Side-chain changes in a minibinder against indole-3-glycerol-phosphate synthase

A methionine at the very start of the target chain lay in the binding site, flanked by tryptophan, isoleucine and leucine side chains from a 64-residue minibinder. The target was indole-3-glycerol-phosphate synthase from Actinomycetes, possibly a single domain of it. Every structure and effect on binding reported here came from computation, not experiment.

Target sequence: MIAEVKRASPSAGSLATIADPAKLARAYEDGGARIISVLTEERRFHGSLDDLDAVRAAVSIPVLRKDFVVQPYQIHEARAHGADMLLLIVAALDQSALVSMLDRTESLGMTALVEVHTEQEADRALKAGAKVIGVNARDLTTLEVDRDCFARIAPGLPSNVIRIAESGSAAPVTCWRTPARALMRCWSVKVW

Starting binder, the first incumbent: DPMDEVLEEFKEKGFKLKEILNDDDDAVYWAKDPEDGFIYHILWNKNDKEYVYEPLMMIFQDDF

Predicted starting complex, target first:
Amino acid sequence: MIAEVKRASPSAGSLATIADPAKLARAYEDGGARIISVLTEERRFHGSLDDLDAVRAAVSIPVLRKDFVVQPYQIHEARAHGADMLLLIVAALDQSALVSMLDRTESLGMTALVEVHTEQEADRALKAGAKVIGVNARDLTTLEVDRDCFARIAPGLPSNVIRIAESGSAAPVTCWRTPARALMRCWSVKVW
Amino acid sequence: DPMDEVLEEFKEKGFKLKEILNDDDDAVYWAKDPEDGFIYHILWNKNDKEYVYEPLMMIFQDDF
């Protein structure tokens, strides 16, 4: 499994404070995580490259940088900060850019996690040569959630492609506590 | 106390819990849903007294 260091999200806003991302990442590794994911996007996720540096220094397992990678320099930046894996989002890239950035990621010795939301995007990822495909139930542009998208997409992928169910693919059970606003209230609760 | 209430609700729904971290500043648990095998993390910041419930990314494997 992949355990994630995430301070906020576009759908939930600010999450619980993470004072020490290195401590959290070590606890995830000790708990049996195989990969640590680090959000580095500042505006919507409140992440940073400092978090990536801290996590990289604290763990021995592979580290995934999650950001909106749309320019080649970001791929080199991820490697310079010690990432082993890099998120590429099909919805954010045209096909020529996807192919180019996937090739650049691999040429620097990283593994691309290629994120898709639809069957059409999965086909684009496969045509680009993706070896690791993550299915996100949440549409990047609308923020709508389709809980069944993993069940529709994953069976159609070749057996030699690694398939990842991303956080948005979870069953709605996590939202049973707050039926009126179920999905939004599952991500952050302040208890007093 | 407040973490105990949250954990008890997960236990009552049949989730299998694993303590990942519990120190003076933070408590972290992983909760596995027995129906679909997805693992969620529960983060409690003891200084700010805030919770987070969110699923972990899965590689079709279940480690507990």

Step 1 was E9A/D48S. Binder E9, on the helix, grazed target W176 and R177, while loop residue D48 hydrogen-bonded to target T17. Predicted binding was unchanged, so the incumbent stayed. In a shifted pose, A9 rested against target M184 and S48 had no lasting partner. Either the lost hydrogen bond mattered little or the new packing offset it.

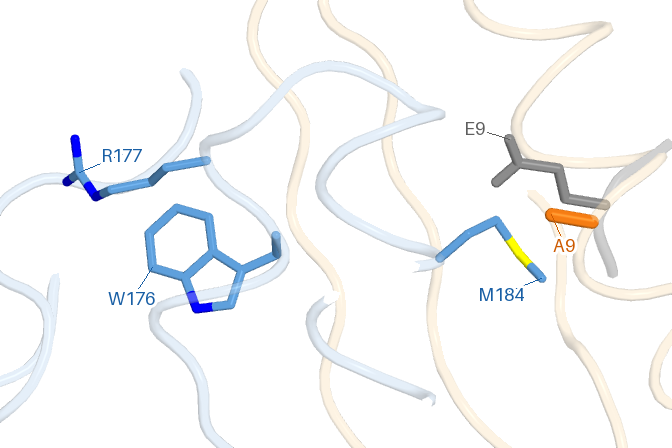
E9A near target W176, R177 and M184, with the old side chain gray, the new one orange and target residues blue. Each close-up shows one of several predicted models, with close polar atoms joined by dashes; only those that persist from model to model count as bonds in the text.

Step 2 tried D48N/F60Y, changing the same partner of target T17 along with F60, which lay on the binder's fifth strand against target F150. The pair was predicted to be harmless and was not kept. N48 preserved the hydrogen bond without a charge. As the pose moved, Y60 added contacts with target R163 and P172, but binder I59 left target I2 and I164, perhaps an even trade.

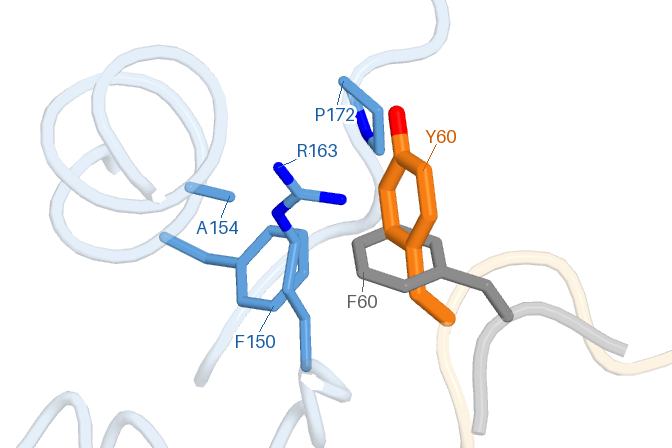
F60Y beside target F150, R163 and P172.

In step 3, Y40Q/D48P replaced a third-strand tyrosine touching target A170 and the aspartate bonded to target T17. Predicted binding was reduced. No reliable pose emerged to explain why. Loss of aromatic packing and a loop constrained by proline were both plausible causes.

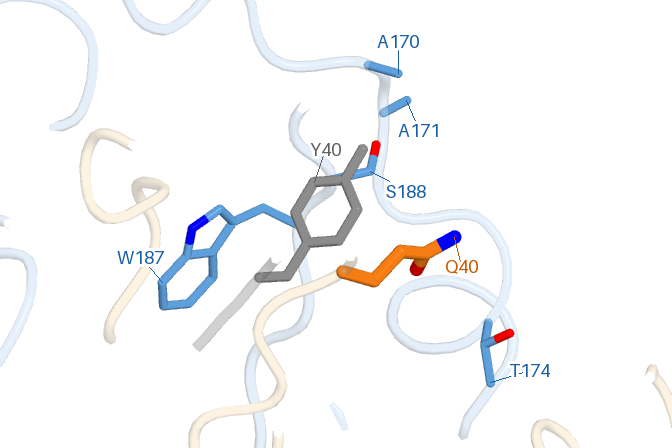
Y40Q with target A170, A171, T174 and W187.

Step 4 combined K49L/M57I. Binder loop residue K49 skimmed target V191 and W192; M57, on the fifth strand, shared a backbone hydrogen bond with target I2 and packed against it, I164 and E166. Predicted binding was unchanged, and the incumbent stood. In the altered pose, L49 brushed target T178, while I57 kept the backbone bond and exchanged target I164 for K66. Isoleucine seemed an adequate hydrophobic substitute.

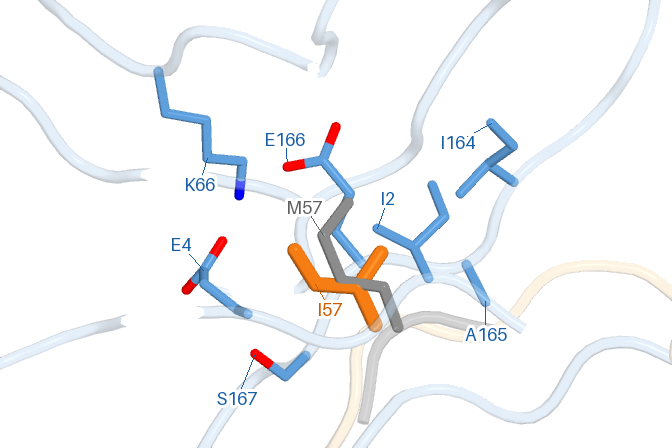
M57I among target I2, K66, I164 and E166.

Step 5, D23Y, changed a binder loop aspartate that formed a salt bridge with target K23. It was predicted to be harmful. The complex could not be modelled with confidence, but a bulky neutral ring cannot replace a charge pair, so the lost bridge was the likely cause.

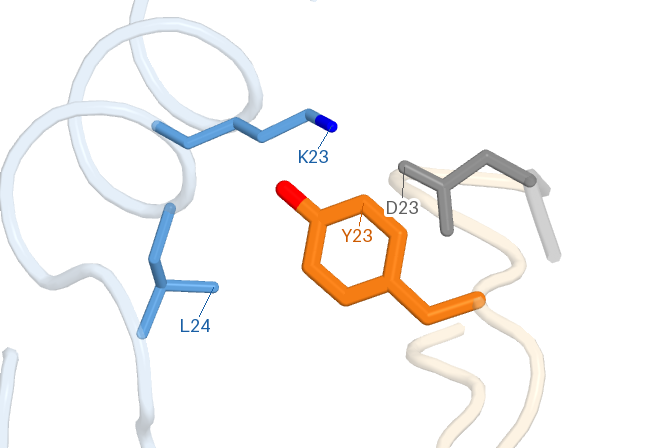
D23Y next to target K23 and L24.

Step 6 made N45Y on the binder's third strand, where the asparagine hydrogen-bonded to the backbone of target T17. With predicted binding unchanged, it was set aside. The binder shifted, putting Y45 against target A16 and I18 and Y53 against target V173, while V52 left target A16. Nonpolar packing may have compensated for the polar contact.

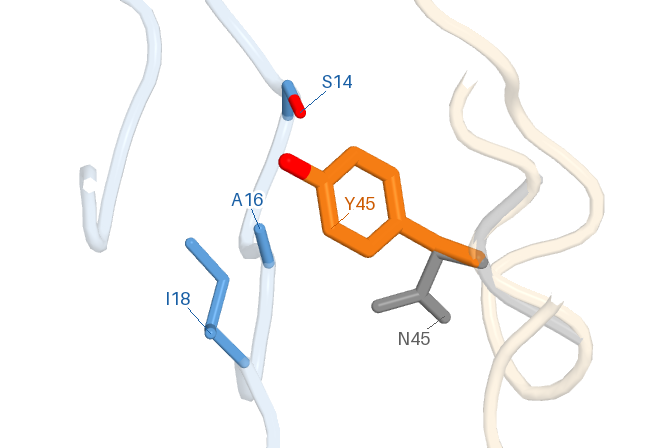
N45Y near target S14, A16 and I18, with the old binder laid onto the new pose.

Step 7 was D33F/I59A. Binder D33, on the second strand, had no steady partner, and I59, on the fifth, sat against target I2 and I164. Together they were predicted to be harmless, and neither was retained. F33 reached target T174, while A59 only grazed target R163 and I164. The pose moved and binder D26 lost its salt bridge to target K23, hinting that this bridge was dispensable.

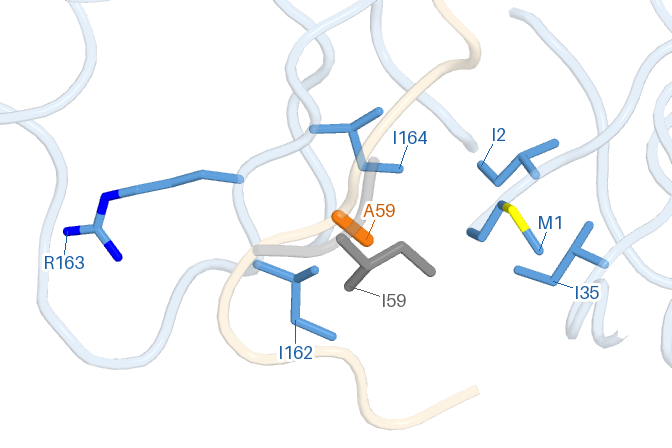
I59A with target I2, I162, R163 and I164.

Step 8 introduced D26H/Y53I. Binder D26, on the second strand, paired with target K23, and Y53, on the fourth, leaned on target C186. Predicted binding improved, and this design became the incumbent. H26 hydrogen-bonded to the backbone of target T17, while binder N45 and D48 lost their bonds to that residue. I53 made only glancing contact, but the new pose brought binder Q61 and D62 onto target I162 and S159. That repositioning may have supplied the gain, which could not be assigned to either change alone.

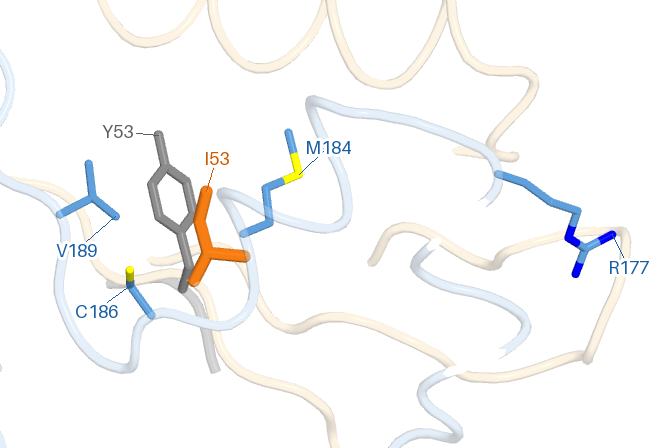
Y53I near target R177, M184, C186 and V189.

In step 9, H41D changed a third-strand histidine that touched and hydrogen-bonded to target Y28. It was predicted to be helpful and was carried forward. D41 kept both interactions, and binder W30 gained contact with target G32, although V52 and I59 lost some packing. A compact carboxylate may accept the tyrosine's hydroxyl hydrogen bond better than histidine does; the contacts alone did not settle this.

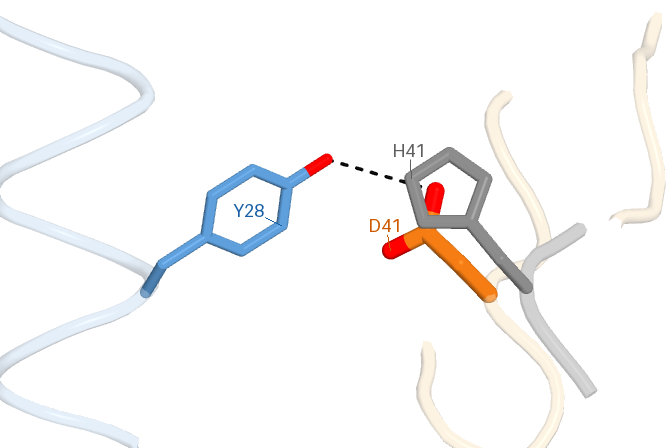
H41D beside target Y28.

Step 10 tested Y51P on the binder's fourth strand, where the tyrosine lightly touched target T178, A182 and L183. Predicted binding was unchanged, leaving the incumbent in place. P51 found no stable partner, and the shifted pose traded contacts elsewhere. The ring had apparently contributed little.

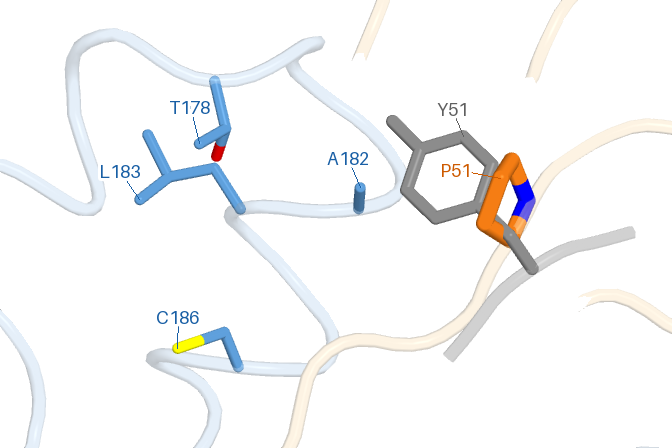
Y51P with target T178, A182, L183 and C186.

Step 11, L21S, altered a first-strand leucine resting on A27 in a target helix. This reduced predicted binding. S21 scarcely reached the alanine, and binder K18 lost its packing against target G31. A small polar side chain probably could not cover this nonpolar helix surface.

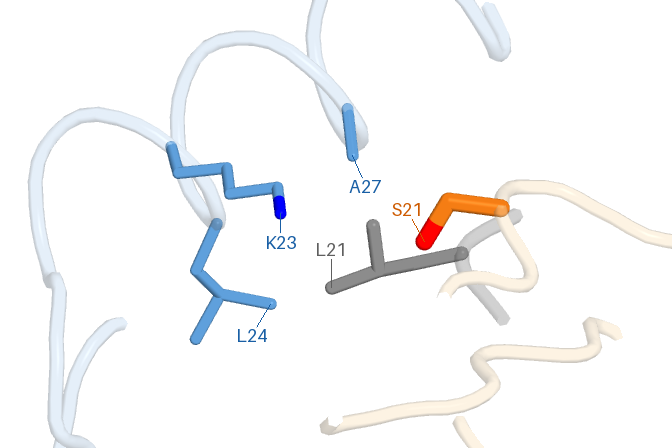
L21S facing target K23, L24 and A27.

Step 12 was I53A, at a binder position with no persistent target contact in the incumbent. The change was predicted to be harmless but was not adopted. A53 skimmed target R185, C186 and W187, with mixed gains and losses elsewhere. Side-chain bulk seemed unnecessary here.

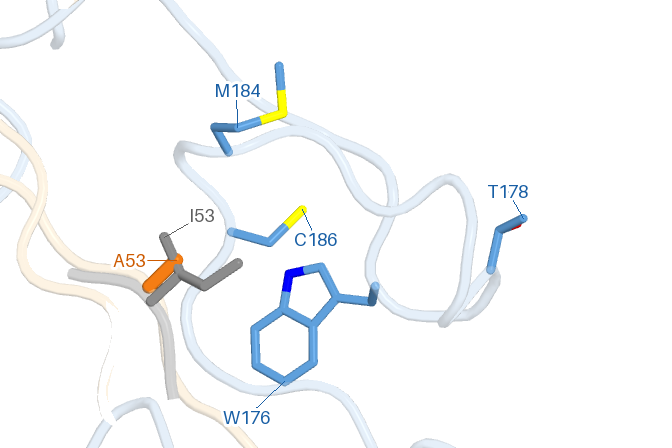
I53A near target W176, T178, M184 and C186.

Step 13 paired I20F/F60Y. Binder I20, on the first strand, fitted against target A27 and Y28; F60 now touched target F150, R163 and A165, with a backbone bond to the arginine. Predicted binding was greatly reduced, and no trustworthy pose resulted. Because F60Y had been tolerated in step 2, suspicion fell on F20 crowding the target helix, although the different backgrounds left that uncertain.

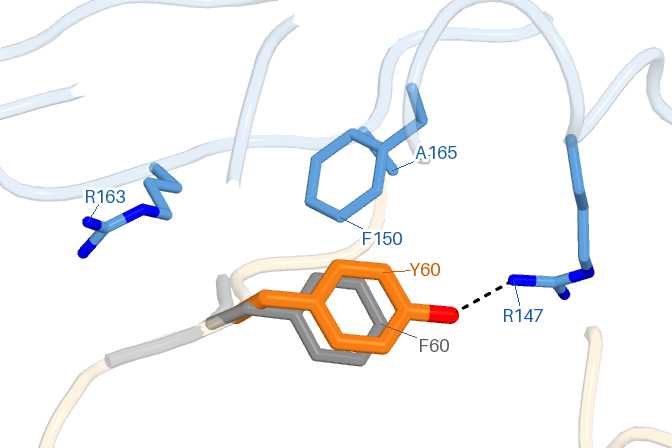
F60Y with target R147, F150, R163 and A165.

In step 14, M57V shortened the binder methionine that lay against target I2 and E166 and bonded to the backbone of the former. The change was predicted to be harmful. V57 retained those contacts, but the pose shifted and binder F38 came away from target A165 and S169. Since isoleucine, also branched, had been tolerated in step 4, insufficient size was a likelier reason than branching.

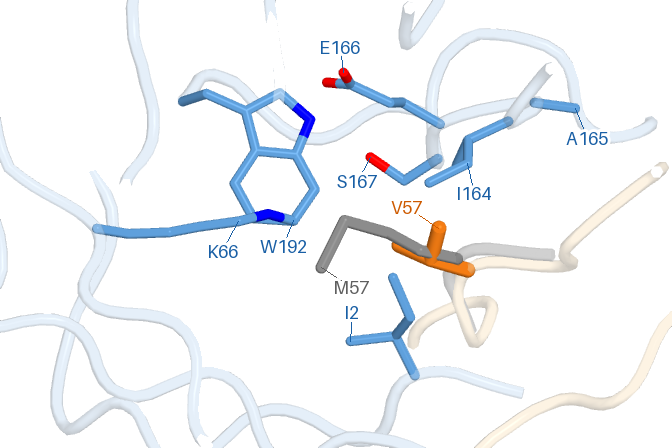
M57V among target I2, K66, I164, A165 and E166.

Step 15 applied D41Y/I53T to the aspartate bonded to target Y28 and the largely unengaged isoleucine on the binder's fourth strand. Predicted binding was sharply reduced. Y41 lost target Y28 and merely brushed K6 and L15, while T53 grazed target V173 and W187. Binder F10, W30 and F38 also lost packing as the pose moved. Position 53 had tolerated alanine, so the large ring at 41 was the likelier cause, though it was not tested alone.

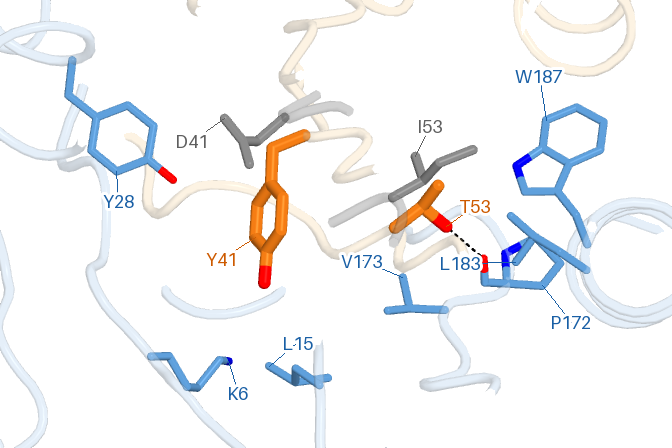
D41Y and I53T with target K6, L15, Y28, V173 and W187.

Step 16 was D25E/Y51I. Binder loop residue D25 had no regular partner, and Y51 only skirted target T178, A182 and L183. Predicted binding improved, and both changes were kept. E25 remained unengaged, whereas I51 formed a backbone hydrogen bond with target V189 and packed against V191. Binder P2, V6 and L43 gained contacts with target V191, V189 and L24, respectively. Isoleucine favors strand geometry and may have encouraged pairing with the target strand, although a contribution from E25 could not be excluded.

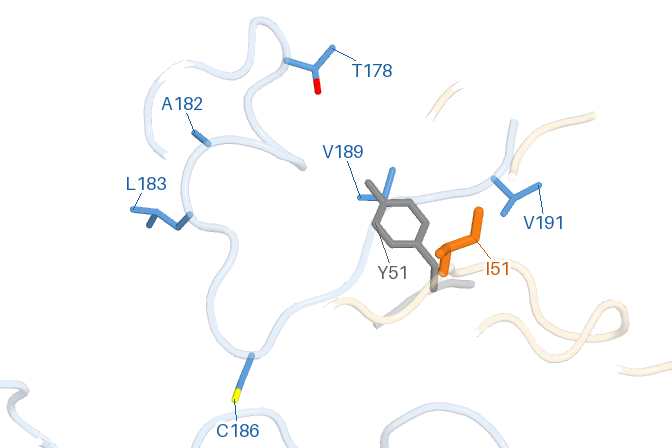
Y51I near target T178, A182, L183, V189 and V191.

The best design overall carried D25E/D26H/H41D/Y51I/Y53I. Its predicted binding was greatly improved over the start, and its interface was modelled with confidence.

Final binder: DPMDEVLEEFKEKGFKLKEILNDDEHAVYWAKDPEDGFIYDILWNKNDKEIVIEPLMMIFQDDF

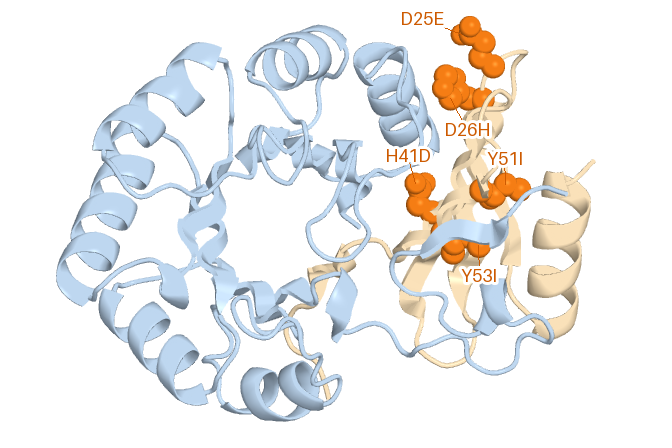
The whole final complex, with the target pale blue, the binder pale orange and side chains that differ from the start as orange spheres.

Taken together, the predictions favored a binder that fitted closely against the target helix bearing K23, A27 and Y28. On the binder, that meant aliphatic side chains at 20 and 21, an aspartate at 23 for the salt bridge, and a compact hydrogen-bond acceptor at 41. Binder W30 covered target M1 and the end of that helix, though it was never varied.

The favored model also paired backbones, joining binder I51 and I53 to target V189 and W187, and binder M57, M58 and F60 to target I2, A165 and R163. A strand-forming isoleucine at binder position 51 and a hydrophobic residue larger than valine at 57 suited this arrangement, while 48 accepted small polar residues and 53 needed little bulk. The predictions argued against tyrosine at 23, serine at 21 and valine at 57. Less certainly, because they came only in paired changes, large aromatic rings at 20 or 41 and the combination of glutamine at 40 with proline at 48 were also best avoided.